# Reading a nanobody interface with acylphosphatase, edit by edit

The target is a bacterial acylphosphatase: MTRSYHCVVTGKVQGVFFRAWVNDQAVALNLNGWVRNLNDGKIEVLLQGDEAKVAEMRTRLLVGPPLSQVADLKCEWMDYDTEHKGFEIR

The starting nanobody is: QLQLVESGGGLVQAGGSMRLSCAASGFSGTLVMGWHRQAPGKQRELVAKIGTDLTVFDDSVKGRFTISRDNTKNTVYLQMNSLKVEDTAVYYCAAYTAYGSGTDSYWGQGTQVTVSS

A model of the two together, with the target as the first chain:
Amino acid sequence: MTRSYHCVVTGKVQGVFFRAWVNDQAVALNLNGWVRNLNDGKIEVLLQGDEAKVAEMRTRLLVGPPLSQVADLKCEWMDYDTEHKGFEIR
Amino acid sequence: QLQLVESGGGLVQAGGSMRLSCAASGFSGTLVMGWHRQAPGKQRELVAKIGTDLTVFDDSVKGRFTISRDNTKNTVYLQMNSLKVEDTAVYYCAAYTAYGSGTDSYWGQGTQVTVSS
């Protein structure tokens, strides 16, 4: 079983290439999971991998890509989830 | 309680340089810090952000501004070079916690930067 880190990103975060940027950061940190847009304008990210790399990814999510304005980031650990073998944009 | 203390700012001639500082106190976790600015009659806009070492800049300041931090002092610096009249604005320091299940945002009082021709 792999622990997963589930994050919801709020702010000016859609329409600014956020998902592609998250994919690039996650790959650079050797993290698995996925990123997607939510219907309410937020972004949802699921992360699996080394806890130190997950912590760095959380910090990067607060920075965000150019043109984004991240106003809130809510993350929690999930004790059990499906194991992901790569990172994908959904 | 997290407090942000801004310093720097003032009047400078076009083409000149200025350095802003923002010290964060009352927090022991990880902070993402940055600068926003608001010109007269305009909306507040991002200038730069810095995480651990990852930086992001608005396109209008790339190549002219740099951002750095001193983790031992929880202080962030904005070095502004080749200043233009268009850079005239109130500059606000901002901080976000990378801590717990949520995010708190904090803002300084702002410092005026005026670029004269």

All structures and effects on binding here are computed predictions, not measurements.

## Round 1

The binder takes two neighbouring CDR3 edits, G102->S and T103->H. The starting sequence, our working design, has no reliable placement on the target, so what its residues touch is unknown. Is predicted binding diminished in this variant?

Prediction: Yes, it is diminished, and neither edit is kept.

The variant's placement is uncertain too. Serine restricts the backbone more than glycine and histidine adds bulk, but neither can be singled out as the cause.

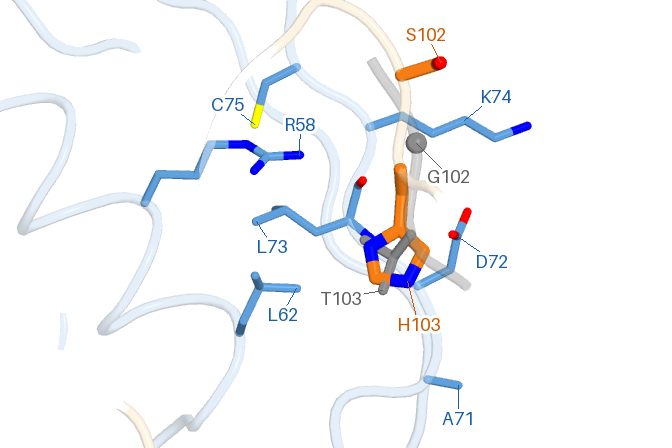
Binder edits G102->S and T103->H near target R58, L62, D72 and L73, with old side chains gray, new ones orange and target residues blue. Here and below, any dashes link polar atoms that lie close in one sampled model; the text counts only contacts that most of the models share.

## Round 2

In the binder's CDR2, I50->V shortens a hydrophobic side chain and L54->Y introduces an aromatic ring. Neither old residue has known contacts. How does the pair affect recognition of the target?

Prediction: Modelled recognition suffers, so I50 and L54 stay.

With no dependable structure for either complex, contacts cannot explain the decline.

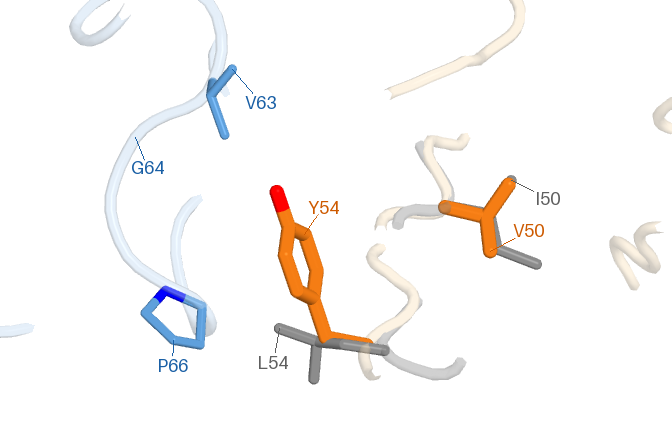
Binder edits I50->V and L54->Y near target V63, G64 and P66, with the old binder laid onto the new pose.

## Round 3

The binder receives G51->A in CDR2 and A98->P in CDR3, both at positions whose partners are unknown. Is binding expected to be lost?

Prediction: Yes, computed binding declines, and the working design stands.

No trustworthy pose emerges. Both edits narrow the shapes a backbone can take, so one or both may exclude a useful loop conformation.

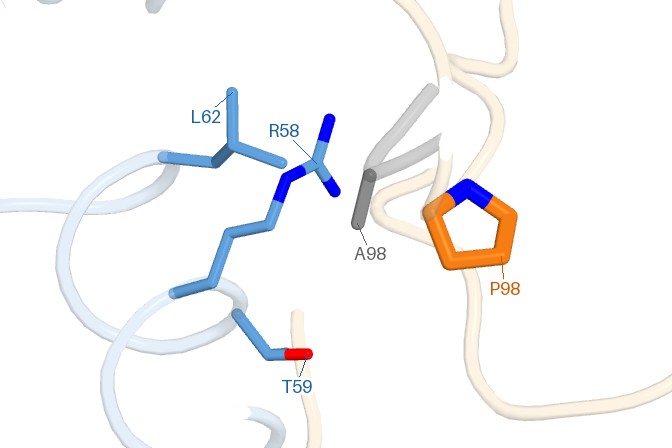
Binder edit A98->P beside target R58, T59 and L62.

## Round 4

T52->N exchanges a hydroxyl-bearing side chain in the binder's CDR2 for an amide. The threonine's contacts are unresolved. If this edit were adopted, would it be worth keeping?

Prediction: Not especially; predicted binding barely changes, and T52 stays.

The binder's position remains unclear. One small polar residue may simply be standing in for another.

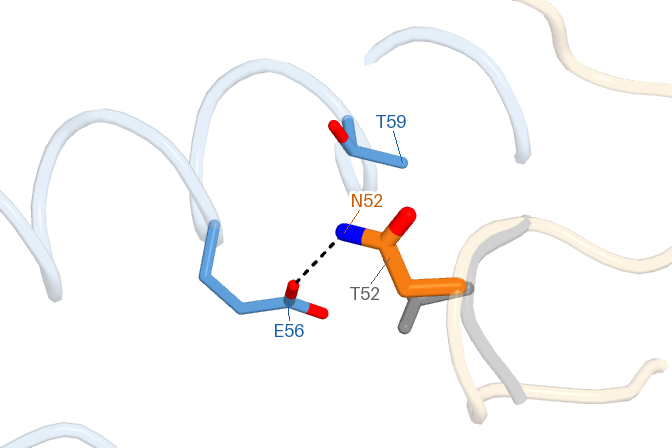
Binder edit T52->N beside target E56 and T59.

## Round 5

V32->A trims a side chain in the binder's CDR1, while F57->Y adds a hydroxyl in CDR2. Neither old residue can be assigned a target partner. Can you say whether the pair raises predicted binding?

Prediction: It doesn't; it lowers it, and both edits are dropped.

The modelled complex is again unreliable. Lost hydrophobic surface at position 32 is one possible cause, but the tyrosine could also be responsible.

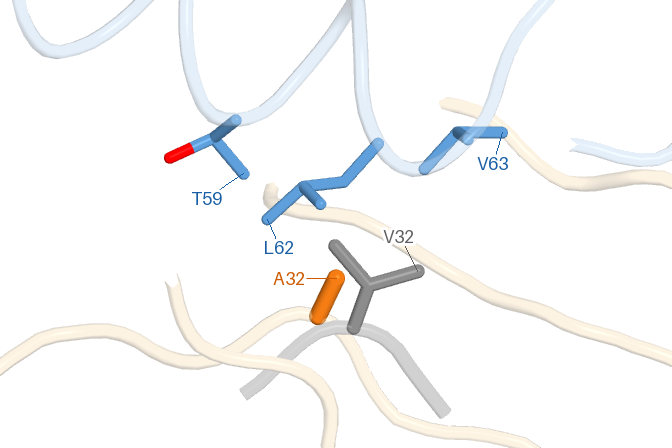
Binder edit V32->A beside target T59, L62 and V63.

## Round 6

T52->S keeps the hydroxyl of this binder CDR2 residue and removes its methyl group. What the threonine touches is unknown. Is modelled binding diminished?

Prediction: Yes, it is diminished, so the working design keeps T52.

There are no credible contacts to account for the cost of this small change.

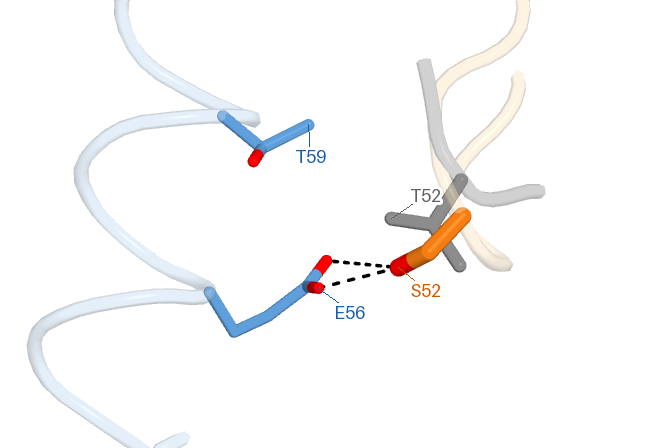
Binder edit T52->S beside target E56 and T59.

## Round 7

K49->I replaces a long, positively charged side chain in the binder's CDR2 with a branched hydrophobic one. The lysine has no established partner. What happens to recognition of the target?

Prediction: Recognition is expected to suffer, and K49 stays.

The variant cannot be placed with confidence. Isoleucine's side chain donates no hydrogen bonds, which could matter if this position needs to reach a polar group.

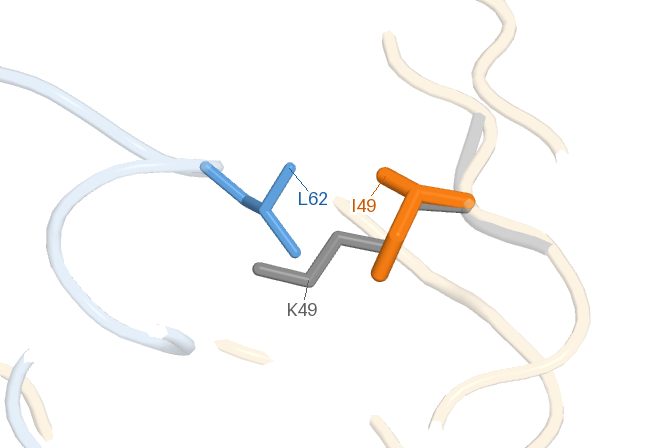
Binder edit K49->I near target L62, with the old binder superimposed on the new pose.

## Round 8

Two aromatic rings enter the binder, through L54->Y in CDR2 and T97->F in CDR3. The old residues' contacts are undetermined. Is predicted binding lost?

Prediction: Yes, it declines, and neither edit is carried forward.

The pose is still doubtful. This round and round 2 share Y54, which casts suspicion on it, although each includes another edit.

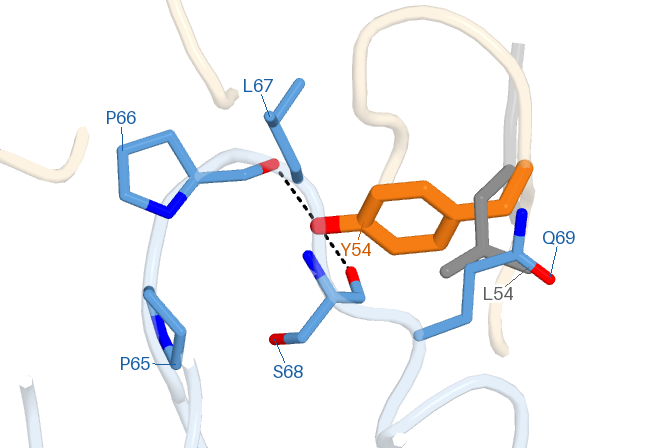
Binder edit L54->Y near target P65 through Q69, with the old binder laid onto the new pose.

## Round 9

T30->I makes the binder's CDR1 more hydrophobic, and T52->S accompanies it in CDR2. Neither threonine has known contacts. Would this pair be worth keeping?

Prediction: Yes, computed binding improves, and this becomes the working design.

The binder now has a credible pose, in which S52 hydrogen bonds to E56 on a target helix. Binder I30 makes no consistent contact with the target. Since T52->S alone does worse in round 6, the isoleucine appears to matter, perhaps by shaping CDR1. Whether it would help without the serine is untested.

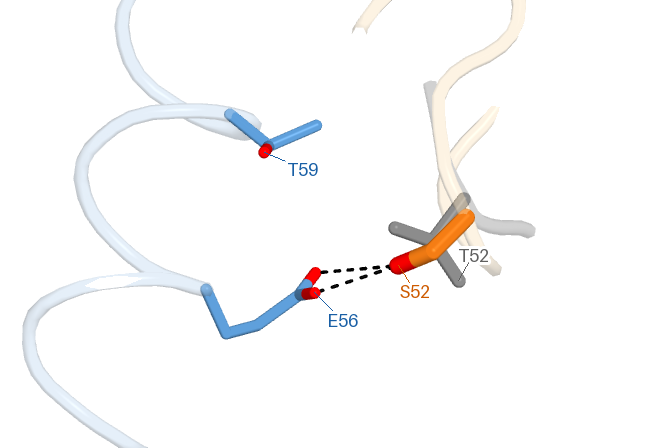
Binder edit T52->S with target E56 and T59.

## Round 10

The binder edits are L31->Y in CDR1 and G102->V in CDR3. L31 rests against target L62, and the backbone of G102 hydrogen bonds to target R58. Does the pair raise predicted binding?

Prediction: It doesn't; it lowers it sharply, and the working design is unchanged.

The binder no longer has a reliable placement. Tyrosine may be too large to lie against the helix, or valine may disfavor the backbone shape that lets position 102 reach R58.

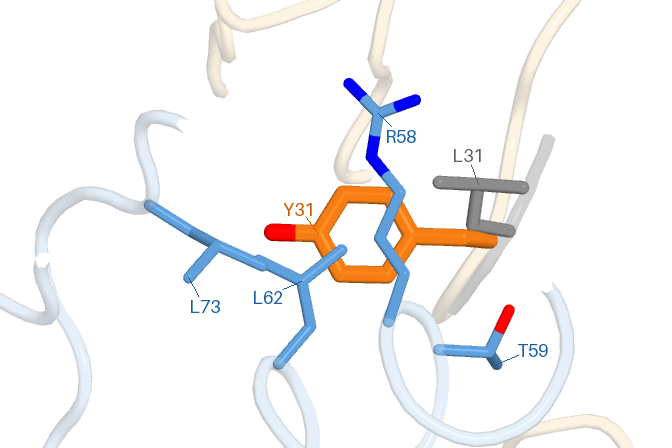
Binder edit L31->Y near target R58, T59, L62 and L73, with the variant laid onto the earlier design's pose.

## Round 11

V56->E in CDR2 and A98->D in CDR3 add negative charges to the binder. V56 sits against target V63 and P66, while A98 only grazes target R58. Is modelled binding diminished?

Prediction: Yes, greatly, and both edits are discarded.

No dependable pose remains. Aspartate near an arginine might look attractive, but glutamate at position 56 puts a charge against nonpolar side chains. The cost of stripping water from it could outweigh any gain, though the two edits are not tested separately.

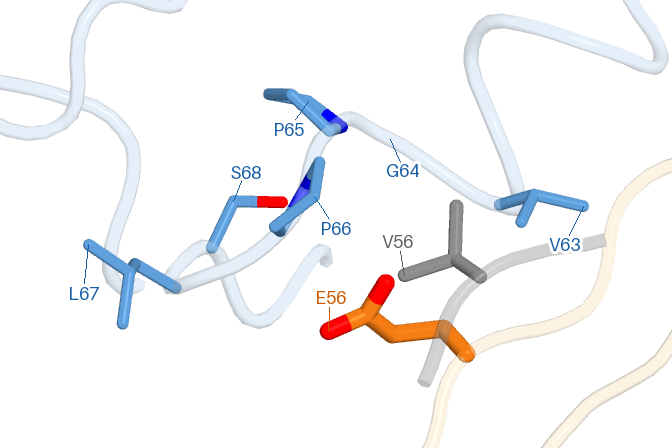
Binder edit V56->E beside target V63 through S68.

## Round 12

The binder takes L31->Y in CDR1 and S52->T, which restores the original CDR2 threonine. L31 contacts target L62, and S52 hydrogen bonds to target E56. How would you expect recognition to respond?

Prediction: Modelled recognition suffers badly, so L31 and S52 stay.

The variant's contacts cannot be trusted. Y31 is shared with round 10, making crowding at the helix a plausible cause. That overlap also means this round cannot show whether position 52 needs serine.

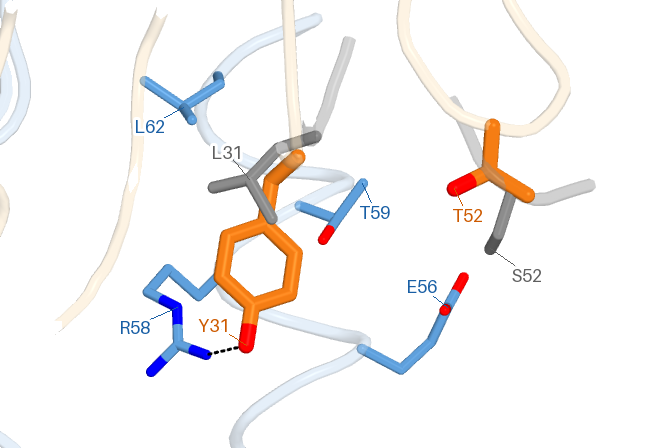
Binder edits L31->Y and S52->T beside target E56, R58, T59 and L62.

## Round 13

The binder edits are D53->N in CDR2 and T103->V in CDR3, each roughly preserving side-chain shape. D53 lies near the similarly charged target E56. T103 leans on target L62 and L73 and hydrogen bonds to target D72. Is binding expected to be lost?

Prediction: No, there is a large computed gain, and both edits enter the working design.

Binder N53 has no persistent target contact, while V103 nestles against target R58 and L62, giving up D72 and L73.

The interface also shifts elsewhere. Binder framework residue L46 now meets target Q69, binder D58 hydrogen bonds to that same glutamine, and binder K49 bonds to the backbone of target V70. In exchange, K49 loses its packing against target V63, binder V56 leaves target P66, and a backbone-to-backbone hydrogen bond between binder S101 and target C75 disappears.

Neutralizing position 53 probably relieves repulsion, and valine may suit the nonpolar surface around L62 better than threonine does. Because the edits arrive together, neither gets sole credit.

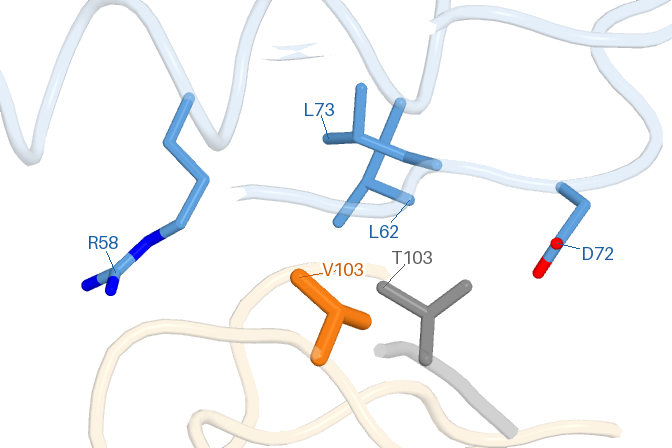
Binder edit T103->V beside target R58, L62, D72 and L73.

## Round 14

The binder receives V32->P in CDR1 and S101->D in CDR3. V32 lies against target L62 and V63. S101 touches target E76 and hydrogen bonds through its backbone to target Y5 and through its hydroxyl to the backbone of target C75. Would these edits be worth adopting?

Prediction: No, predicted binding declines steeply, and the working design stands.

The complex becomes too uncertain to read. Proline may distort CDR1, while aspartate removes the hydroxyl and could repel E76. Either might be enough.

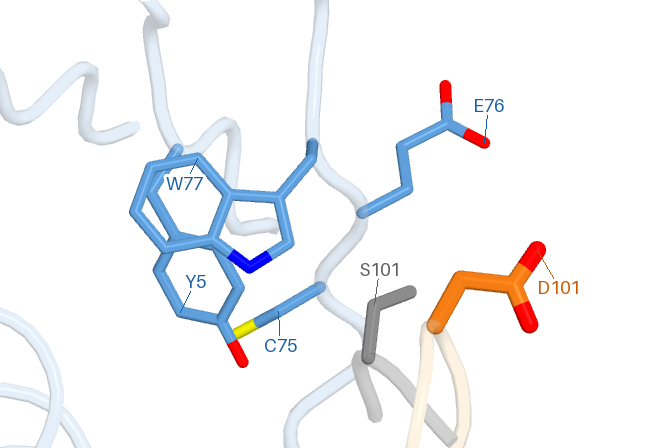
Binder edit S101->D near target Y5, C75, E76 and W77, with the variant superimposed on the earlier design's pose.

## Round 15

L31->Y in the binder's CDR1 is paired with S52->N in CDR2. L31 now lies along target R58, T59 and L62, and S52 still bonds to target E56. Can you say whether this raises modelled binding?

Prediction: It doesn't; it lowers it substantially, and neither edit is kept.

The binder has no convincing placement. Tyrosine at position 31 accompanies a large decline with three different partner edits, suggesting that its ring fits poorly against the helix. Asparagine may also disturb the bond to E56, although it makes little difference in the starting background of round 4.

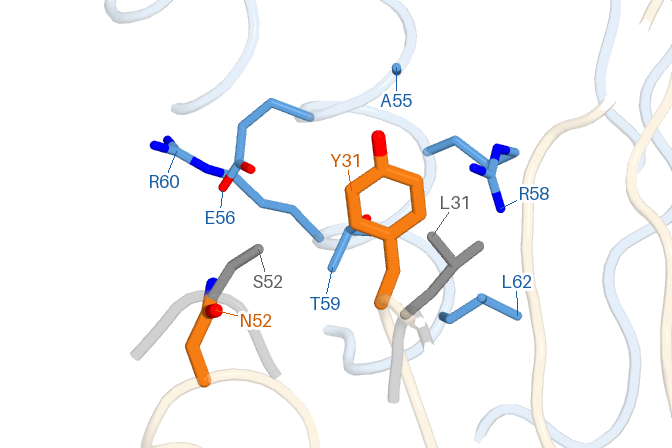
Binder edits L31->Y and S52->N beside target E56, R58, T59 and L62.

## Round 16

The binder edits are L54->K in CDR2 and S101->Y in CDR3. L54 presses against target R60 and V63, while S101 bonds to target Y5 and C75 and touches E76. Is predicted binding diminished?

Prediction: Yes, severely, so L54 and S101 remain.

No new contacts can be assigned with confidence. Lysine could bring a positive charge too close to R60, and tyrosine may not fit where serine approaches the target's backbone. Their separate effects are unknown.

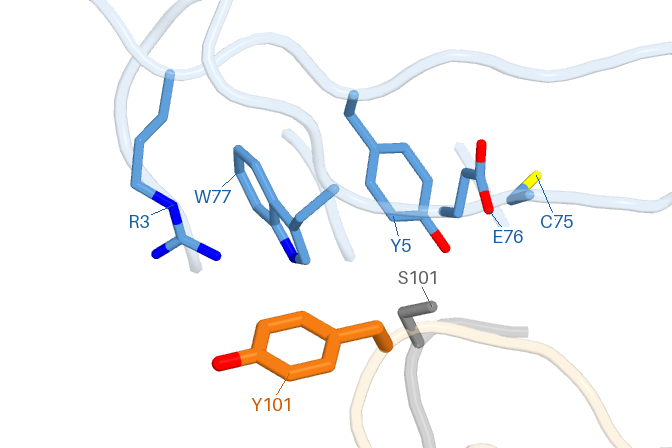
Binder edit S101->Y beside target R3, Y5, C75, E76 and W77.

## Round 17

N53->G removes the side chain from a binder CDR2 residue that has no lasting contact with the target. What effect does that have on recognition?

Prediction: Modelled recognition improves, and G53 joins the working design.

Glycine makes no consistent target contact either, so contacts at this position do not explain the gain. It is uncharged, like asparagine, and its flexibility may ease the turn between binder S52 and L54.

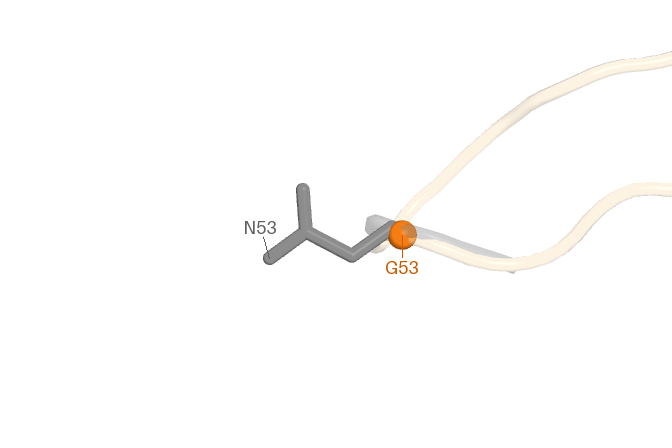
Binder edit N53->G, with no target residue close enough to be drawn.

## What this target wants from a binder

The best design overall comes from round 17: QLQLVESGGGLVQAGGSMRLSCAASGFSGILVMGWHRQAPGKQRELVAKIGSGLTVFDDSVKGRFTISRDNTKNTVYLQMNSLKVEDTAVYYCAAYTAYGSGVDSYWGQGTQVTVSS

It differs from the start by T30->I, T52->S, D53->G and T103->V. Its predicted binding is far better, and its interface is modelled with confidence.

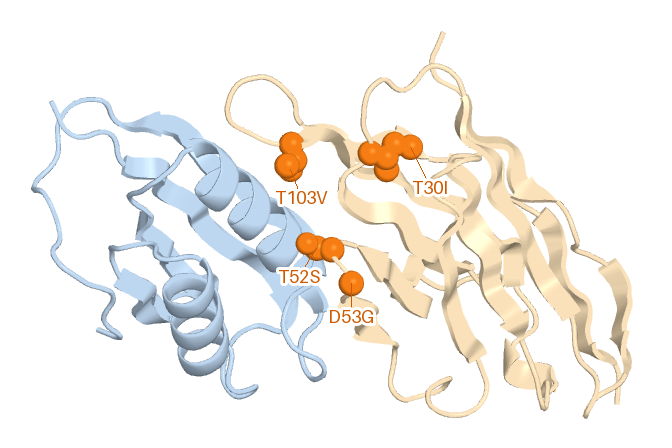
The whole final complex, with the target pale blue, the binder pale orange and side chains that differ from the start shown as orange spheres.

The predictions favor medium-sized aliphatic side chains over the target helix that carries L62 and V63. Binder L31 covers target T59 and L62, binder V32 spans L62 and V63, and binder V103 meets R58 and L62. From CDR2, L54 and V56 converge on target V63, with L54 also reaching target R60.

Around this patch, the favored design uses polar groups. Binder S52 hydrogen bonds to target E56, and binder K49 to the backbone of target L62 and V70 while lying against V63. Binder D58 bonds to target Q69, which binder L46 also touches. A small serine at binder position 101 fits among target Y5, C75 and E76. Without steady contacts of their own, glycine at binder position 53 is favored, as is isoleucine at 30 alongside S52.

The predictions disfavor replacing binder K49 with isoleucine. Less certainly, because the evidence comes from paired edits, they argue against tyrosine at binder positions 31, 54 and 101, alanine or proline at 32, and a charge at 56. They also suggest avoiding like charges across the interface, such as binder D53 near target E56, binder D101 near target E76, or binder K54 near target R60.